The binder covers a largely helical surface of a heme-binding protein from Oceanospirillales, where methionine, leucine and aromatic side chains form a hydrophobic patch bordered by charged residues.

Target sequence: MIKQLVTLGAVLSIAGAVQATELPQQAYLNLDTAQQLANAALTQCASDGYNVSVSVVDASGVTRVQIRADKAGPHTLESSRKKAYTSASMGRATADFAALIKKMPEVAGLRDMDPNILILGGGLPLSVADQKIGGIGVGGAPGGHLDQACAQAAIDKVLGEK

Starting minibinder, 92 residues: GVDEGEFREFARRIEEAAERGDREELMRLIREMAEHFGMSDALERFFADPNADAQTIYRFVEEIKEKHGISDEMELILLMVFHFVLMEKRRQ

The two are predicted to dock like this:
């Protein structure tokens, strides 16, 4: 009886301990790092001659920092946010999905079930030690590849390693 | 491995349901696809996980890649499809 109660209690304790004490661990994108990323991308695009907005979101796709250059169009706030959200949510560059849809237009409608998805170049996932920590999006350069180049330069400068 | 022709046909049907906004049919097609490719256990684990998030999707897609050897196009489609599954799970 005691051995059976200890075994049942051990199973319940393991289940309880697993649920109560074994939360997933994730690297956290703090505000200071998000600000450095946003500023680096904005500065890179400005040096290239482009007026952009930059958005940095956390692993849940929630905005941490958003900035707009003085002459960037107002639509770039939302486009940069959605590019960042898309890359944070899916773990890939928004350009990868744009290329997929160009090759397979029959799957284009999959993007429409979430209004926060935007499949235009300029969004990149943020990672540390292969763990996704968020996304960065740039909008306003005269091509999605130019938006993405600014985002990549920011990642290289602030996070360093790939 | 995964037959690309069959996978593309499932993807087309899923897209058509998504375009109509037919969420019930969309979820039915996703379950049918998972069953067809032997992925039902992984999908059930995903639905049962109360803490499922984007990392859960990445692990699920990696499991499929390891087991089945899918193309880059299939991987990207799976990421979009299971993002919608996560959205639907959170609405309920």

Binder helix 5 lies across the target's M90, F97 and L100, helix 1 follows the stretch from M104 to M113, and helix 4 sits by S89. All structures here are computed, as is every verdict on whether a mutation strengthens, weakens or maintains binding; nothing is measured. Each round alters the template, meaning the best design so far.

## Round 1: Position 54

What does A54->V do on helix 4? The ranking hardly moves, so alanine stays. Valine touches only the target's S89, as alanine does, while binder Y58 loses that contact.

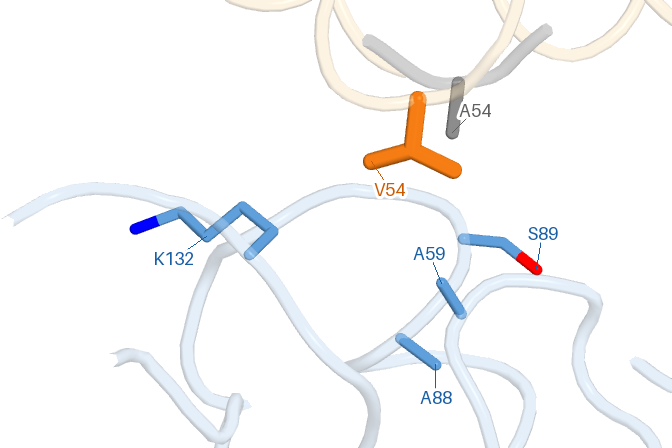
A54->V near target A88 and S89, with the old side chain gray, the new one orange and target residues blue. Only one of the repeated predictions is pictured each time, with dashes for its possible hydrogen bonds; the text goes by what most predictions agree on, which may be fewer bonds.

## Round 2: Positions 55, 83 and 84

How does Q55->A on helix 4 fare with H83->L and F84->D on helix 5? It ranks far lower, and the binder cannot be placed reliably. In the template, Q55 hydrogen-bonds to the target's K132 backbone, H83 bonds to its D114, and F84 rests against its M113. The mutations remove those bonding groups and put charge at a hydrophobic contact; any could contribute.

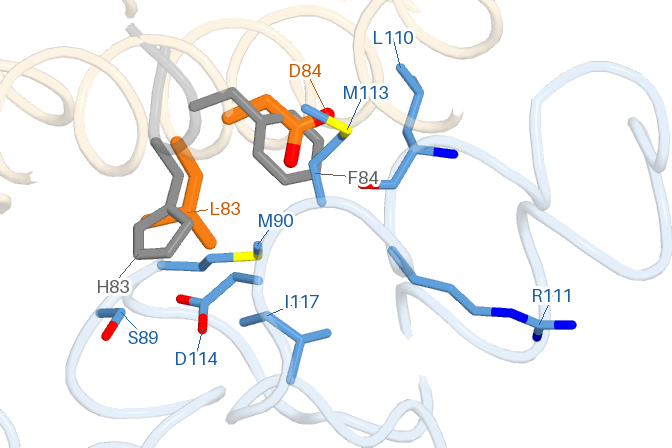
H83->L and F84->D, overlaid on the template's pose, near target M90, M113 and D114.

## Round 3: Position 83

And H83->Q on its own? The predicted effect is negative. Glutamine keeps the hydrogen bond to target D114 and the contact with M90 but loses Y85, suggesting that histidine's ring matters too.

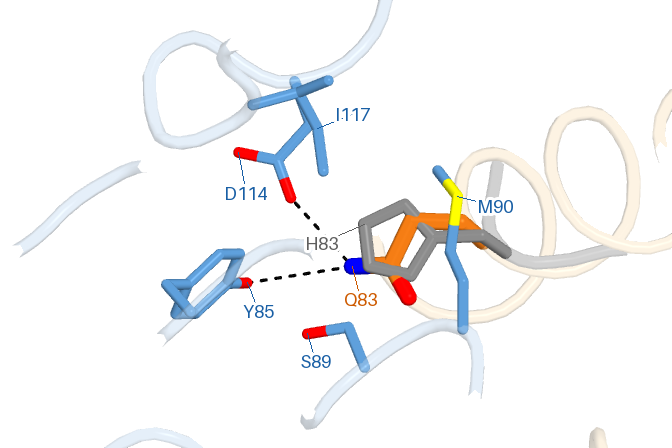
H83->Q beside target Y85, M90 and D114.

## Round 4: Positions 11, 53 and 76

What follows from A11->E on helix 1, D53->S in a loop and L76->H on helix 5? The design ranks far lower, with no dependable binding arrangement. Binder A11 and D53 only graze the target, whereas L76 nestles among its R92, D96, F97 and L100. A polar ring there is the likeliest cause, though it is not tested alone.

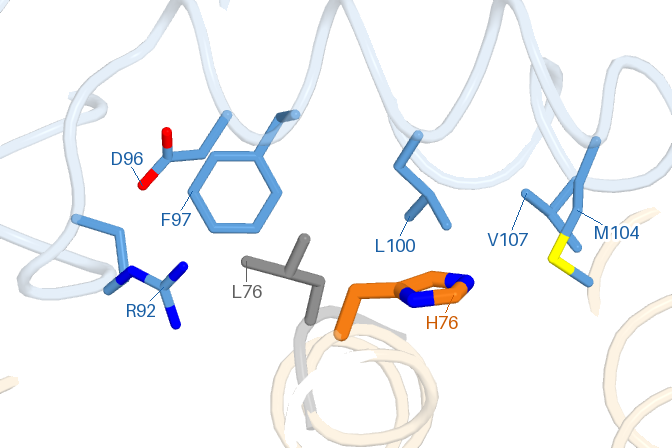
L76->H, overlaid on the template's pose, near target R92, F97 and L100.

## Round 5: Positions 73 and 76

What if helix 5 takes E73->M and L76->E? The predicted effect is strongly negative, and the binder's placement is uncertain. Methionine cannot form E73's salt bridge to target K103, and glutamate at 76 would probably bury a charge near target D96 and F97.

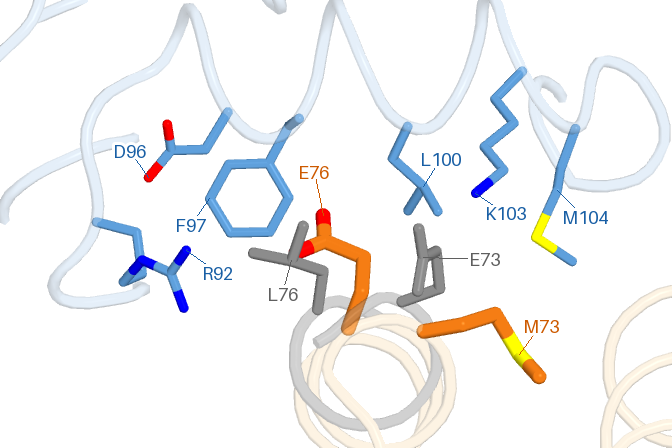
L76->E and E73->M, overlaid on the template's pose, near target D96, F97 and K103.

## Round 6: Positions 77 and 83

Where do I77->V and H83->I, both on helix 5, leave the design? It ranks lower. The shorter valine keeps target L100 but loses M104. Isoleucine at 83 touches target S89 and M90, giving up Y85 and the D114 hydrogen bond. Either loss could matter.

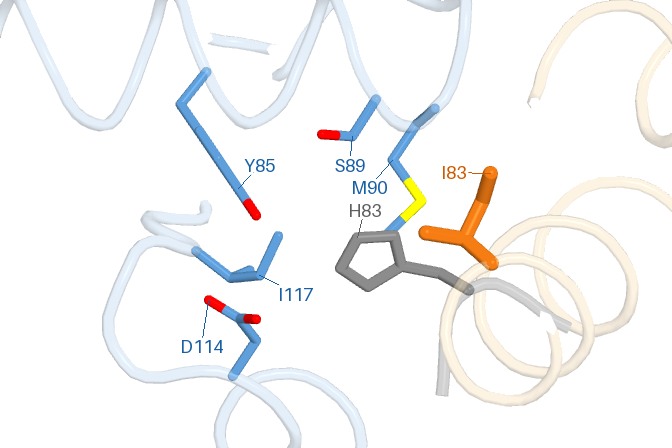
H83->I beside target Y85, S89, M90 and D114.

## Round 7: Positions 73, 75 and 76

How about E73->M, E75->Y and L76->D together? This variant ranks far lower and yields no trustworthy complex. Helix 5 gives up the acids that pair with target K103 and R92, while a short, charged side chain replaces the leucine facing F97 and L100.

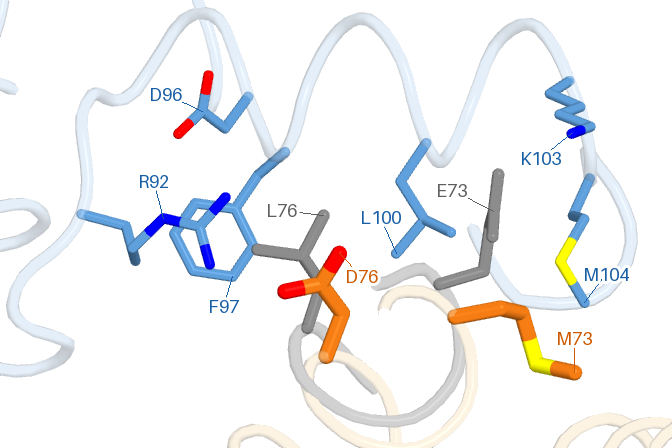
L76->D and E73->M, overlaid on the template's pose, near target R92, F97, L100 and K103.

## Round 8: Positions 18 and 87

What comes of A18->L on helix 1 with M87->N on helix 5? Their predicted effect is negative. Leucine reaches target L110 as well as M113, and asparagine hydrogen-bonds to D114 where methionine only touched it. Binder E15 loses target V107, but the contacts do not clearly explain the drop.

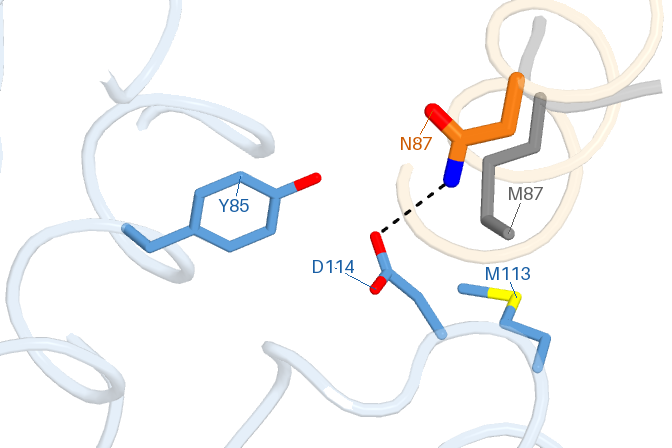
M87->N near target Y85, M113 and D114.

## Round 9: Position 83

What does H83->L do alone? It ranks far lower. Leucine lies against target S89, M90 and I117 but loses Y85 and cannot hydrogen-bond to D114. Hydrophobic contact apparently cannot replace what histidine offers, and this mutation may explain much of round 2.

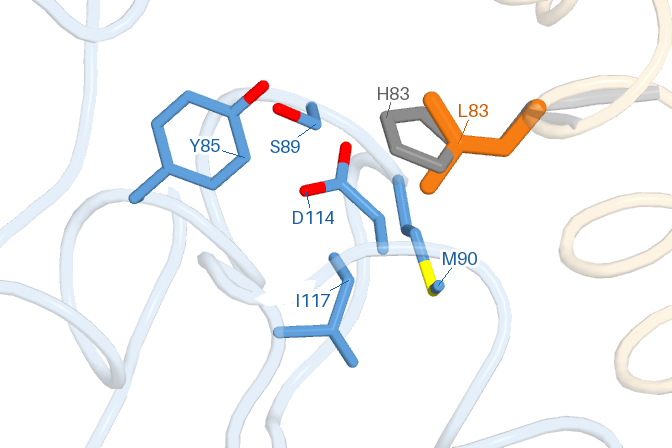
H83->L among target S89, M90, D114 and I117.

## Round 10: Positions 19 and 73

Where does E19->R on helix 1 land when paired with E73->D? The pair ranks higher and enters the template. Arginine makes no lasting contact, but the mutation removes a negative charge near target D112. Aspartate keeps the K103 salt bridge and the contacts with L100 and M104. Relief of repulsion is plausible, although neither mutation is isolated.

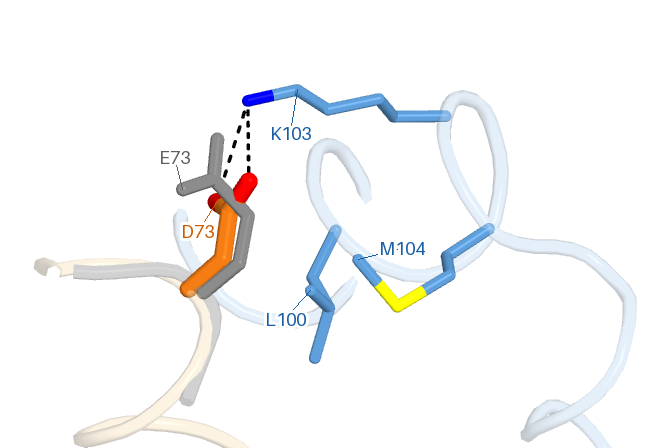
E73->D beside target L100, K103 and M104.

## Round 11: Position 15

How does helix 1 respond to E15->S? The predicted effect is positive, and serine is carried forward. It keeps glutamate's contacts with target V107, G109 and L110 and the hydrogen bond to the G109 backbone, adding another to the E106 backbone. Binder I77 also reaches L110. A small hydroxyl seems well suited to this exposed main chain.

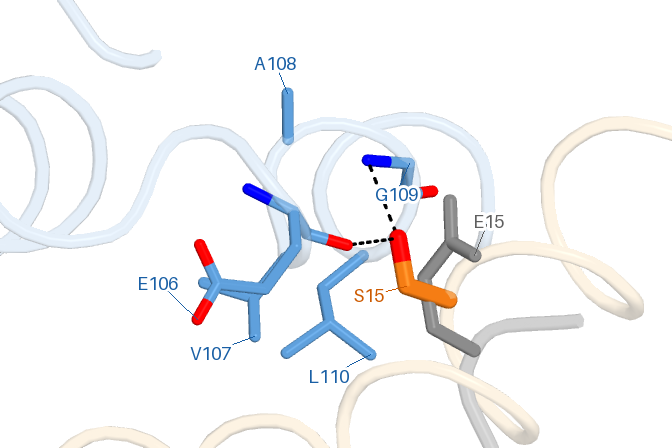
E15->S beside target E106, V107, G109 and L110.

## Round 12: Positions 8, 72 and 73

What happens with R8->L on helix 1 plus D72->N and D73->N on helix 5? The design ranks far lower. The respective salt bridges to target E106, R92 and K103 vanish, although N72 still hydrogen-bonds to R92. Charge pairing appears important here, at least collectively.

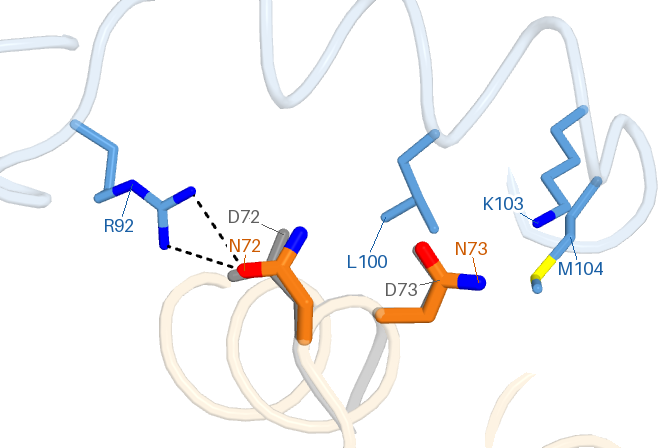
D72->N and D73->N near target R92 and K103.

## Round 13: Position 80

What about M80->Y, midway along helix 5? It ranks lower. Tyrosine retains target M90, F97 and L110 and adds I117, so lost contact is no explanation. Flexible methionine may simply fit this hydrophobic site better than a rigid ring bearing a hydroxyl.

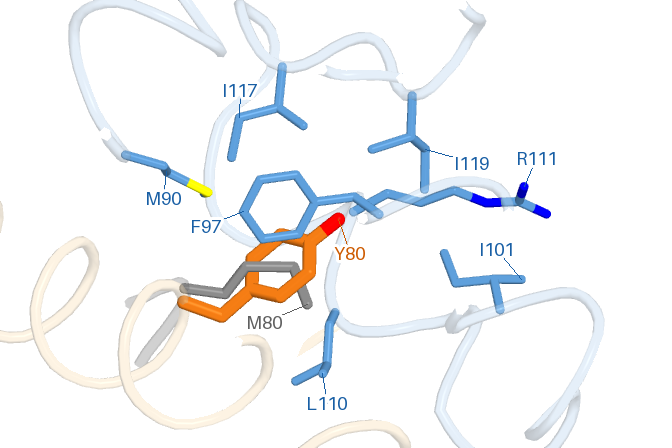
M80->Y among target M90, F97, L110 and I117.

## Round 14: Positions 73 and 76

How do D73->Y and L76->I fare? The predicted effect is strongly negative. Tyrosine forfeits the salt bridge to target K103, and isoleucine keeps only L100 of leucine's partners. The binder shifts, and its S15 no longer nestles against V107, G109 and L110. Lost charge, altered branching or both could be responsible.

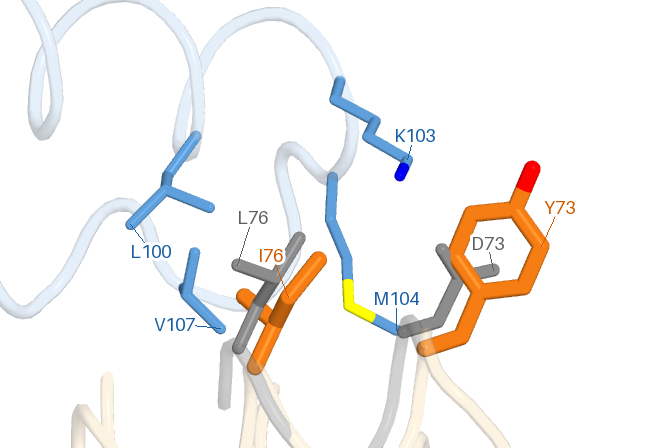
L76->I and D73->Y, with the template overlaid on the new pose, near target L100, K103 and M104.

## Round 15: Position 19

What does R19->K change? The ranking holds about level, and the template keeps arginine. Lysine rests against target G109, while arginine just brushes G109 and D112. Both avoid placing an acid near D112, which may be what counts.

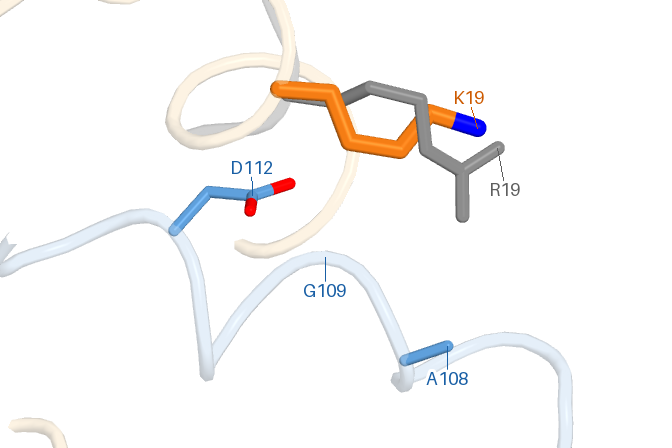
R19->K near target A108, G109 and D112.

## Round 16: Positions 26, 54 and 60

What results from L26->M on helix 2 with A54->F and F60->P on helix 4? The design ranks higher and becomes the template. Phenylalanine at 54 extends beyond target S89 to S60, G61, Y85 and A88. Binder Q55, I57 and M80 gain contacts, while Y58 loses some. Position 26 still only skims target M113, and 60 has no stable target partner. The new ring is therefore the likeliest contributor, reaching surface that valine does not, but it is never tested alone.

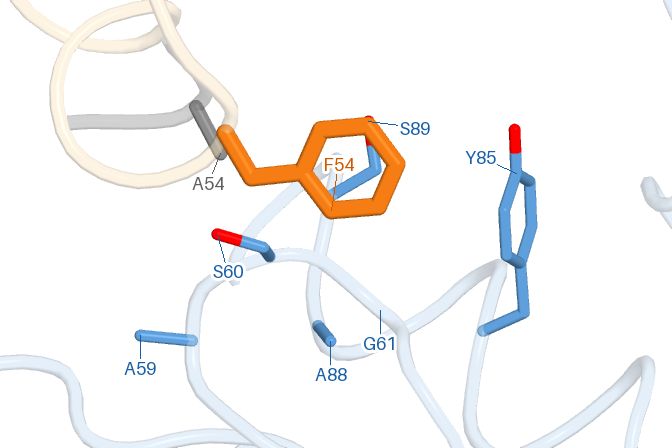
A54->F beside target S60, G61, Y85, A88 and S89.

## Round 17: Positions 15 and 83

And S15->N together with H83->Y? The predicted effect is negative, so the template stands. Asparagine adds hydrogen bonds to the target backbone at A108 and L110. Tyrosine keeps the bond to D114 and trades one to S89 for one to Y85. Elsewhere, binder I14, F54 and Q55 lose interactions with target L110, A88 and K132, respectively, hinting that the larger side chains disturb the surrounding fit.

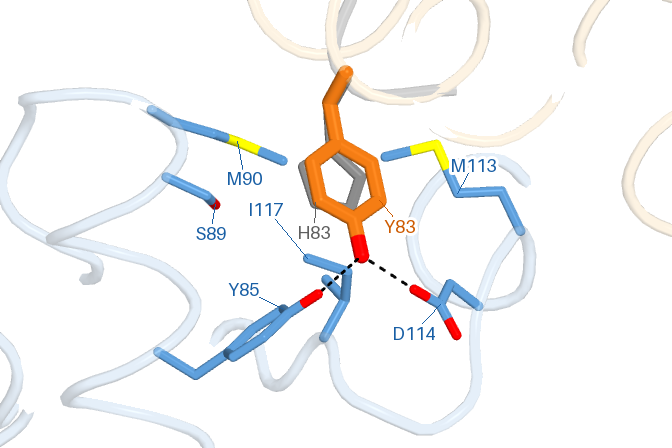
H83->Y among target Y85, S89, M113 and D114.

## What the target wants

The best design is that of round 16, which ranks far higher than the start and carries E15->S, E19->R, L26->M, A54->F, F60->P and E73->D.

Final sequence: GVDEGEFREFARRISEAARRGDREEMMRLIREMAEHFGMSDALERFFADPNADFQTIYRPVEEIKEKHGISDDMELILLMVFHFVLMEKRRQ

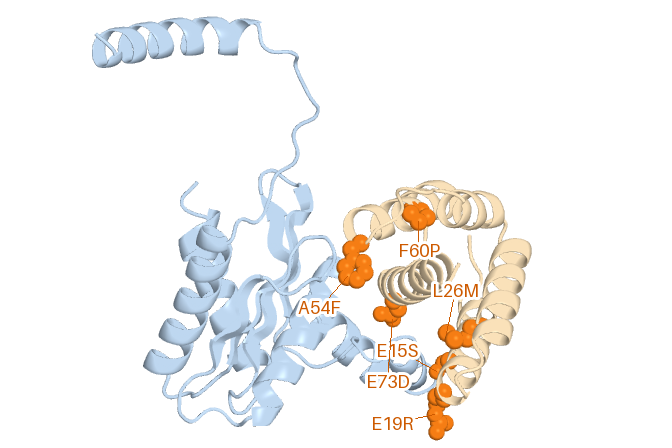
The final complex, with the target pale blue, the binder pale orange and side chains that differ from the start as orange spheres.

The predictions favor a hydrophobic center on binder helix 5: leucine at 76 against target F97 and L100, methionine at 80 against M90 and L110, and the retained F84 against M113. At 83 they prefer histidine, which combines contact with target Y85 and a hydrogen bond to D114.

Around this center, the favored designs pair binder R8, D72 and D73 with target E106, R92 and K103. They place serine at 15 against the target backbone, arginine or lysine at 19 near D112 and, with less certain credit, an aromatic ring at 54.

They disfavor polar or charged residues at 76, neutralizing the salt bridges together, tyrosine at 80 and every replacement tried at 83, although several of these are seen only in combination. Extra contacts alone do not ensure stronger predicted binding.